Tuning a nanobody against a Streptomyces winged helix-turn-helix regulator

The starting design is a 126-residue nanobody that sits on a winged helix-turn-helix transcriptional regulator from Streptomyces, mostly through CDR2 and CDR3. All structures and binding effects here are computed, so experiments might show something different.

Target: MYATLGPQAARTFLAADTFDRDSPTRAVLGHVTNRWASLILAALTEGPYRYSALHHRIGGISQQMLSRNLKSLVGYGLVDRSKQANFPPHVTYTLTARGAELAEPLCALIHRVGAHAHELLQDQAESPTASKRHAPTSMTAEEGDPA

Starting nanobody: QVQLVESGGGLVQAGGSLRLSCAASGRTSSRYSMGWFRQAQGKEREFVATIYLNTGITYYTNSVKGRFTISRDDATNTVYLQMNSLKPEDTAIYYCAAGRPGFTYLIEKPSAYDYWGQGTQVTVSS

Structure prediction before any mutation:
């Protein structure tokens, strides 16, 4: 017996242009689902952030990549950049309503990835096409070394 | 779960000051926002102020900016609302609230908050 997909199954219709190389859907999808944009959107579901706090929250992001992705997300109206008039004025980044709408499925994806991450990485390292470097893993094994 | 207990309400003359406290017990998370709503007689509960516990970022409704200050004491798990230059229109029951309104467009919505105190009366006489 299949578990039903839940209330949103009837809403998983993809936009007609989803697979067109130059479509608006593909262009926006790339800016929303890239490694850093998805993490930025996910972090902002926790609440507002100042730039430096967001940089610290997302380990490994460079200032160049953070600034580039924030500018893109603000330009799409998914992130709001505003000054707070309290105590010293400061710039704060928050999700807009539309940004929150897109962040929800991204967080669900990230959650699912996290639940399987160790297994997926192990499977990749043991793939028959994994890069060598080398030395065999056993006497006559044909498996390559983990990448 | 989280329990919230307000204190510090009372009667004060216009122009005076009061400090409200909200002590939280139970498990709190740095991802909570804690804040204050108020309800005047015959009106809907309205947002006053909130503070995000992970970043310390604060928000205020326009009518209290410059007069009210929200703050917290991490050691005692307590949030304060310092109310200065009080006006008769600030008269209301003040409620402490905690939740994860995550998105700033939700901070003014009572439905975004999971836990509520019983309220404390603030009365400002002219």

Numbering runs sequentially along each chain, with no antibody scheme. In CDR2, Y52, T55, I57 and Y59 cover the target loop from G47 to R50, and T58 makes a backbone hydrogen bond to target Q84. In CDR3, F103, T104 and Y105 lie against target T45, T94 to A97, and A100. CDR1 contributes R31, which forms a salt bridge with target E46 but also sits near the like-charged target R57. Each round modifies the incumbent, meaning the best design so far.

Round 1 tries Y52N in CDR2, and predicted binding is much weaker. The tyrosine rests against target G47 and P48, whereas the variant has no reliable pose. Glycine and proline make a good seat for an aromatic ring, which a small polar amide probably cannot replace.

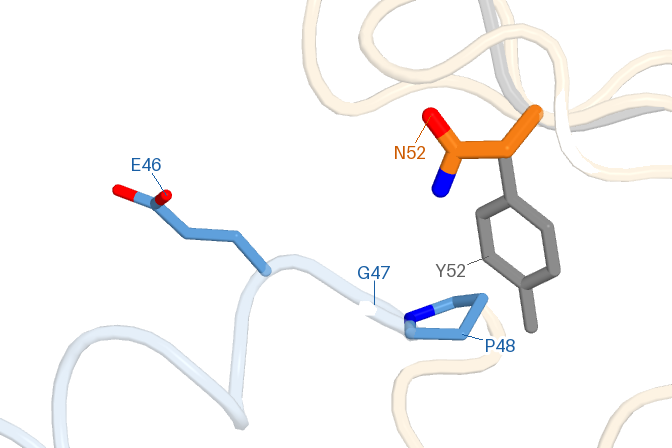
Y52N laid onto the earlier pose near target E46, G47 and P48, with the old side chain gray, the new one orange and target residues blue. In every panel, a dashed line is a polar contact in that particular model; the discussion ignores those that don't recur across predictions.

Round 2, Y105A in CDR3, is strongly disfavored by the calculation. The ring covers target T96, A97 and A100, and without it the nanobody's placement becomes uncertain. A methyl group is likely too small to span that patch.

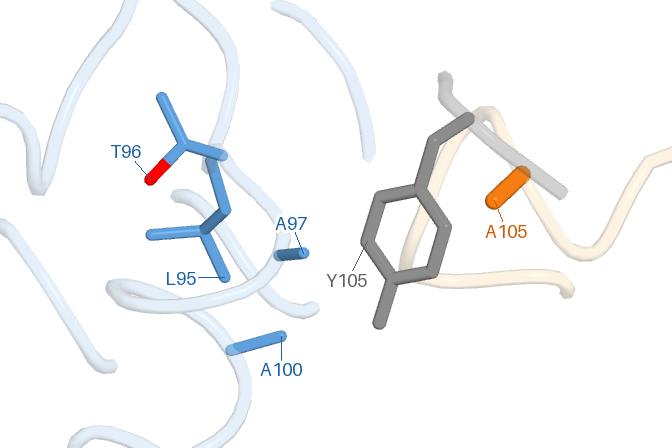
Y105A beside target L95, T96, A97 and A100.

Round 3 makes I57M, which scores far below the incumbent. Isoleucine nestles against target P48, Y49 and R50; methionine yields no dependable pose. Both are hydrophobic, so the compact, branched shape may be what counts.

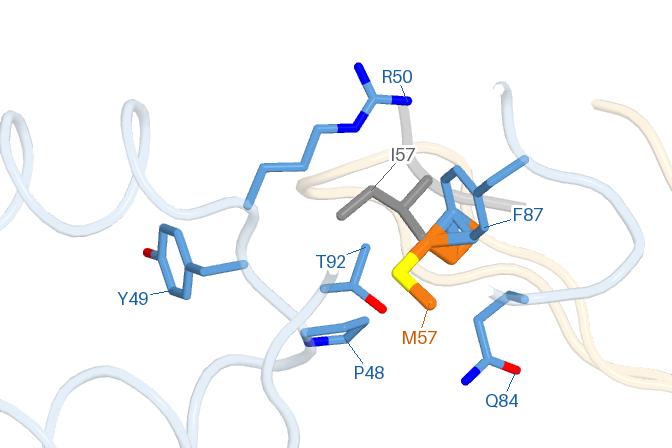
I57M with target residues including P48, Y49 and R50.

Round 4, Y105D, underperforms badly in silico. No trustworthy pose emerges, but aspartate would remove the ring from target T96, A97 and A100 and put a charge by a largely nonpolar patch. Losing the ring is what it shares with alanine, and may be explanation enough.

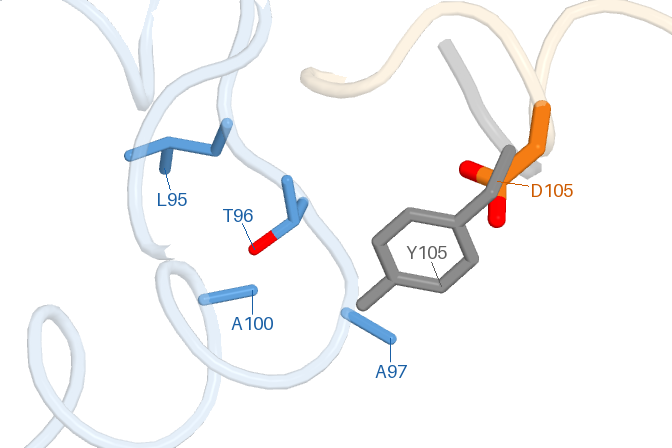
Y105D beside target L95, T96, A97 and A100.

Round 5 combines Y52D/N54D/Y105F, and predicted binding is far weaker. Both tyrosines are packing residues in the incumbent, while binder N54 only grazes target E46 and Y49. Two new acids near target E46 could be repelled, but the variant cannot be placed reliably, and the effect of Y105F alone is unknown.

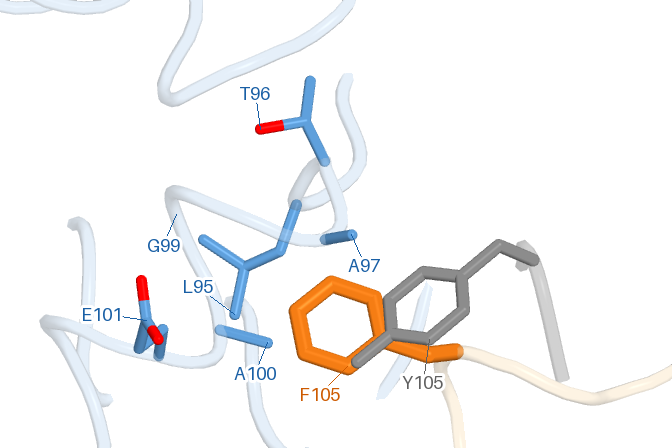
Y105F laid onto the earlier pose, near target T96, A97 and A100.

Round 6 tries P101N in CDR3, which is strongly favored by the calculation and becomes the incumbent. The proline has no stable target contact, and asparagine only brushes target T45. Next door, however, binder G102 gains a backbone-to-backbone hydrogen bond with target T45. Removing proline's constraint plausibly lets the loop settle into that bond.

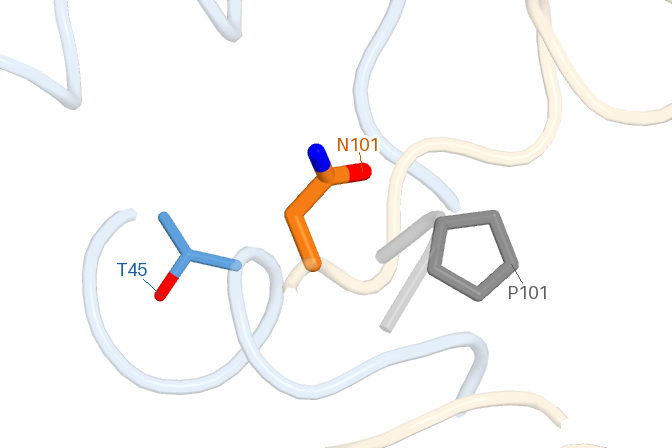
P101N next to target T45.

Round 7, R31I, scores above the incumbent and is carried forward with P101N. The arginine's initial salt bridge is already absent in the P101N design, and neither it nor isoleucine holds a steady target contact. The contacts do not explain this gain.

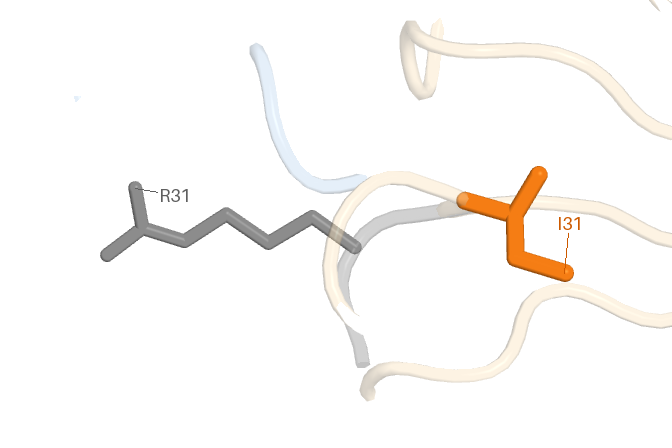
R31I with the old binder laid onto the new pose and no target residue close enough to draw.

Round 8 brings I57N/N101T/Y105N, and the set is heavily disfavored by the calculation. It puts small amides in place of the side chains covering target P48 to R50 and T96, A97 and A100, and alters the light contact with target T45. Lost packing is a reasonable guess, though there is no convincing pose and no way to apportion blame.

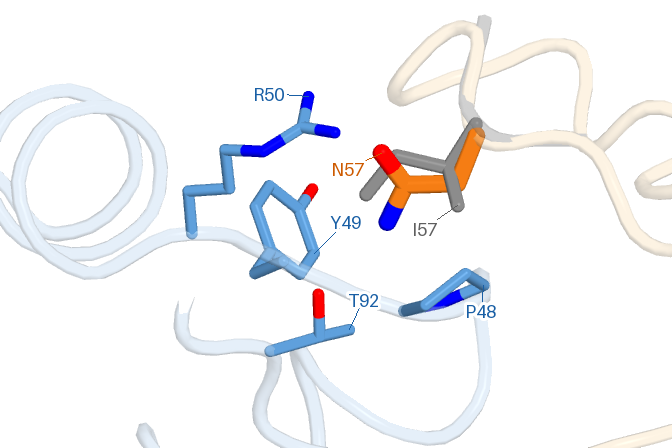
I57N laid onto the earlier pose, by target P48, Y49, R50 and T92.

Round 9 makes T104S, and predicted binding is much weaker. Threonine touches both target P48 and T94, while serine, one methyl smaller, only skims T94. Elsewhere, binder Y52 gains contact with target G47, but binder N54 loses its hydrogen bond to that residue's backbone. The methyl may help seat both loops.

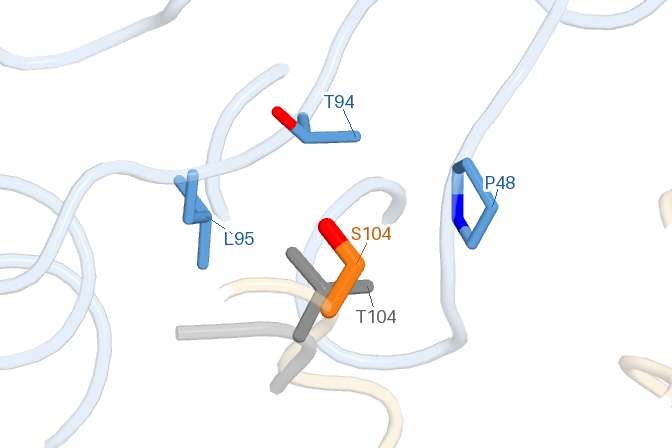
T104S with target P48, T94 and L95.

Round 10, Y52H, scores far below the incumbent. Tyrosine now leans on target P48 alone, whereas histidine contacts E46, G47 and P48 and hydrogen bonds to the E46 backbone. Meanwhile binder N54 trades its packing on target E46 and G47, and its bond to the G47 backbone, for hydrogen bonds to E46 and Y49. That rearrangement may cost more than the new contacts return.

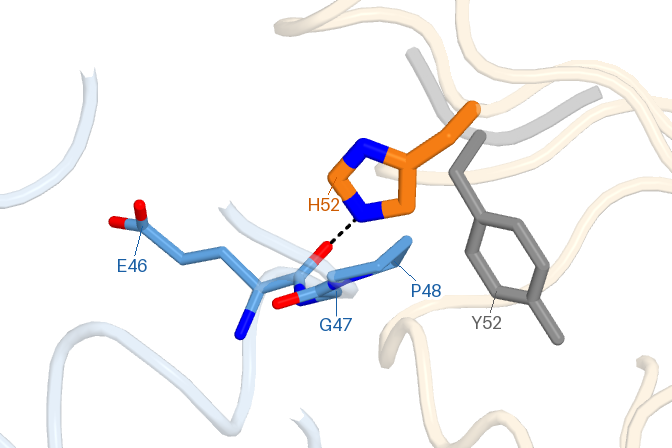
Y52H beside target E46, G47 and P48.

Round 11 tries I57G, which underperforms in silico. Glycine gives up the packing against target P48, Y49 and R50. The penalty is smaller than with methionine, suggesting that an ill-fitting side chain here can be more disruptive than a gap.

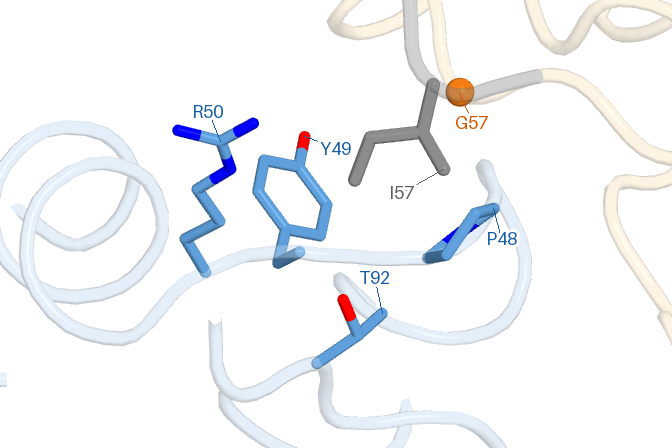
I57G by target P48, Y49, R50 and T92.

In round 12, Y59S leaves predicted binding far weaker. Tyrosine lies against target P48, and serine makes no lasting contact. It is presumably too short to help enclose the proline.

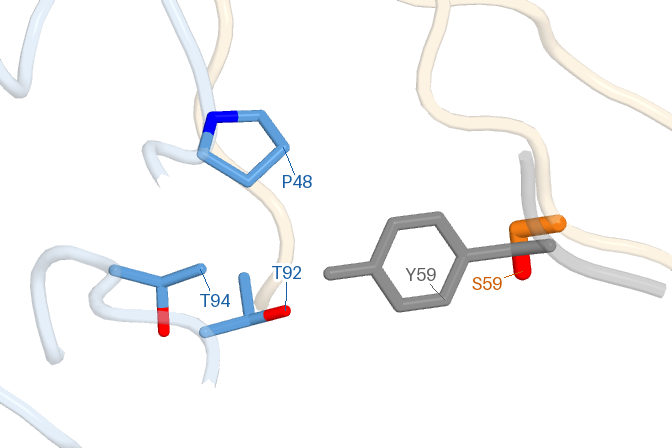
Y59S with target P48, T92 and T94.

Round 13 combines S30N/Y32K/Y52F, which outperforms the incumbent in silico, so all three are kept. Binder position 30 has no steady contact either way, position 32 still meets target E46, and position 52 still rests on target P48. Lysine may complement the glutamate's charge, although no salt bridge appears, and phenylalanine preserves the ring against the proline. No single change can take the credit.

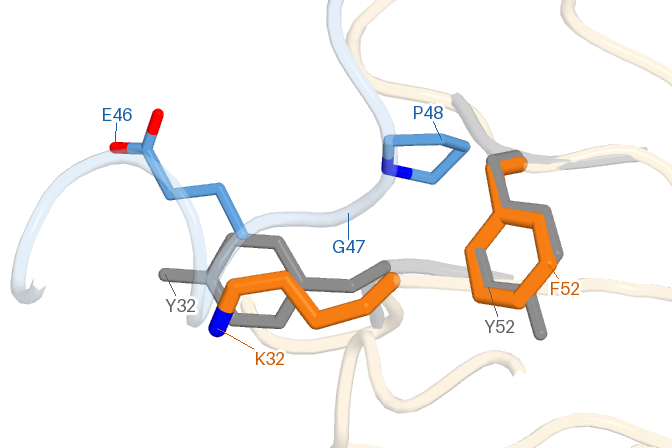
Y52F and Y32K near target E46, G47 and P48.

Round 14, T104R, scores about level with the incumbent and is not adopted. Arginine loses target P48 but stays packed against T94, perhaps through its aliphatic stem. Set beside serine, this suggests that covering target T94 is the more important job here.

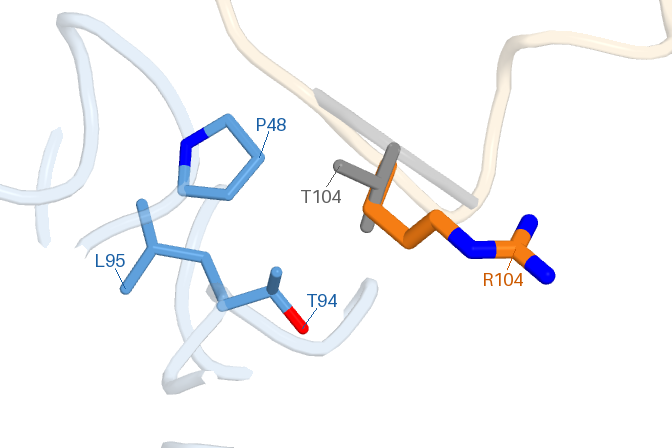
T104R with target P48, T94 and L95.

With T55I in round 15, predicted binding is essentially unchanged, and the incumbent stays. Threonine hydrogen bonds to the target P48 backbone and touches Y49. Isoleucine drops the bond, keeps Y49 and reaches target A53, so added packing may offset the polar loss.

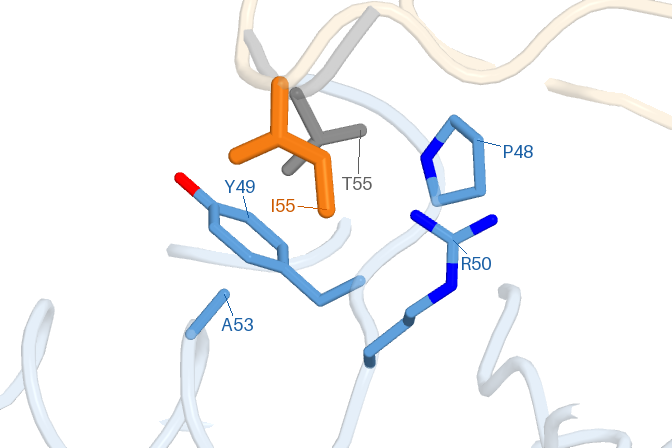
T55I beside target P48, Y49, R50 and A53.

The best design overall comes from round 13 and carries S30N/R31I/Y32K/Y52F/P101N. Its predicted binding is much stronger than that of the start, and its interface is modelled with confidence.

Final nanobody: QVQLVESGGGLVQAGGSLRLSCAASGRTSNIKSMGWFRQAQGKEREFVATIFLNTGITYYTNSVKGRFTISRDDATNTVYLQMNSLKPEDTAIYYCAAGRNGFTYLIEKPSAYDYWGQGTQVTVSS

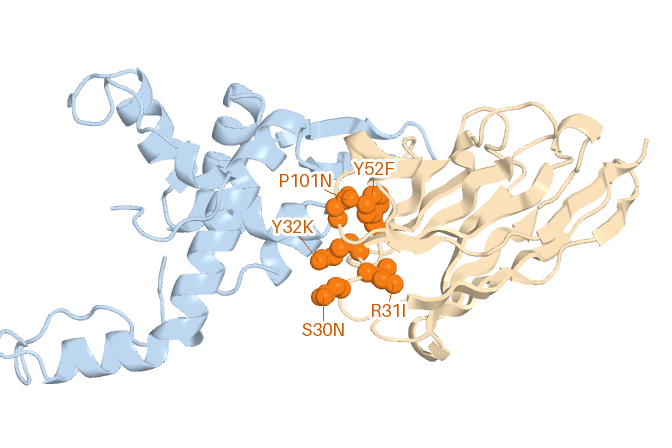
The whole final complex, with the target pale blue, the binder pale orange and side chains that differ from the start as orange spheres.

Against this target, the predictions favor a binder that surrounds target P48 with well-fitted side chains: phenylalanine or tyrosine at binder position 52, branched isoleucine at 57 and a large ring such as tyrosine at 59. Binder N54 and T55 add hydrogen bonds to that loop's backbone, though isoleucine serves about equally at 55, and binder K32 lies against target E46.

In CDR3, they favor asparagine over proline at 101, with binder G102 bonded to the target T45 backbone. Position 104 needs enough side chain to cover target T94, as threonine or arginine provides, and 105 prefers its tyrosine over target T96, A97 and A100. Binder F103 contacts target T45, L95 and A100, but no round tests it. The changes to avoid, by these predictions, are smaller polar residues at binder positions 52, 59 and 104, alanine or aspartate at 105, and methionine or glycine at 57.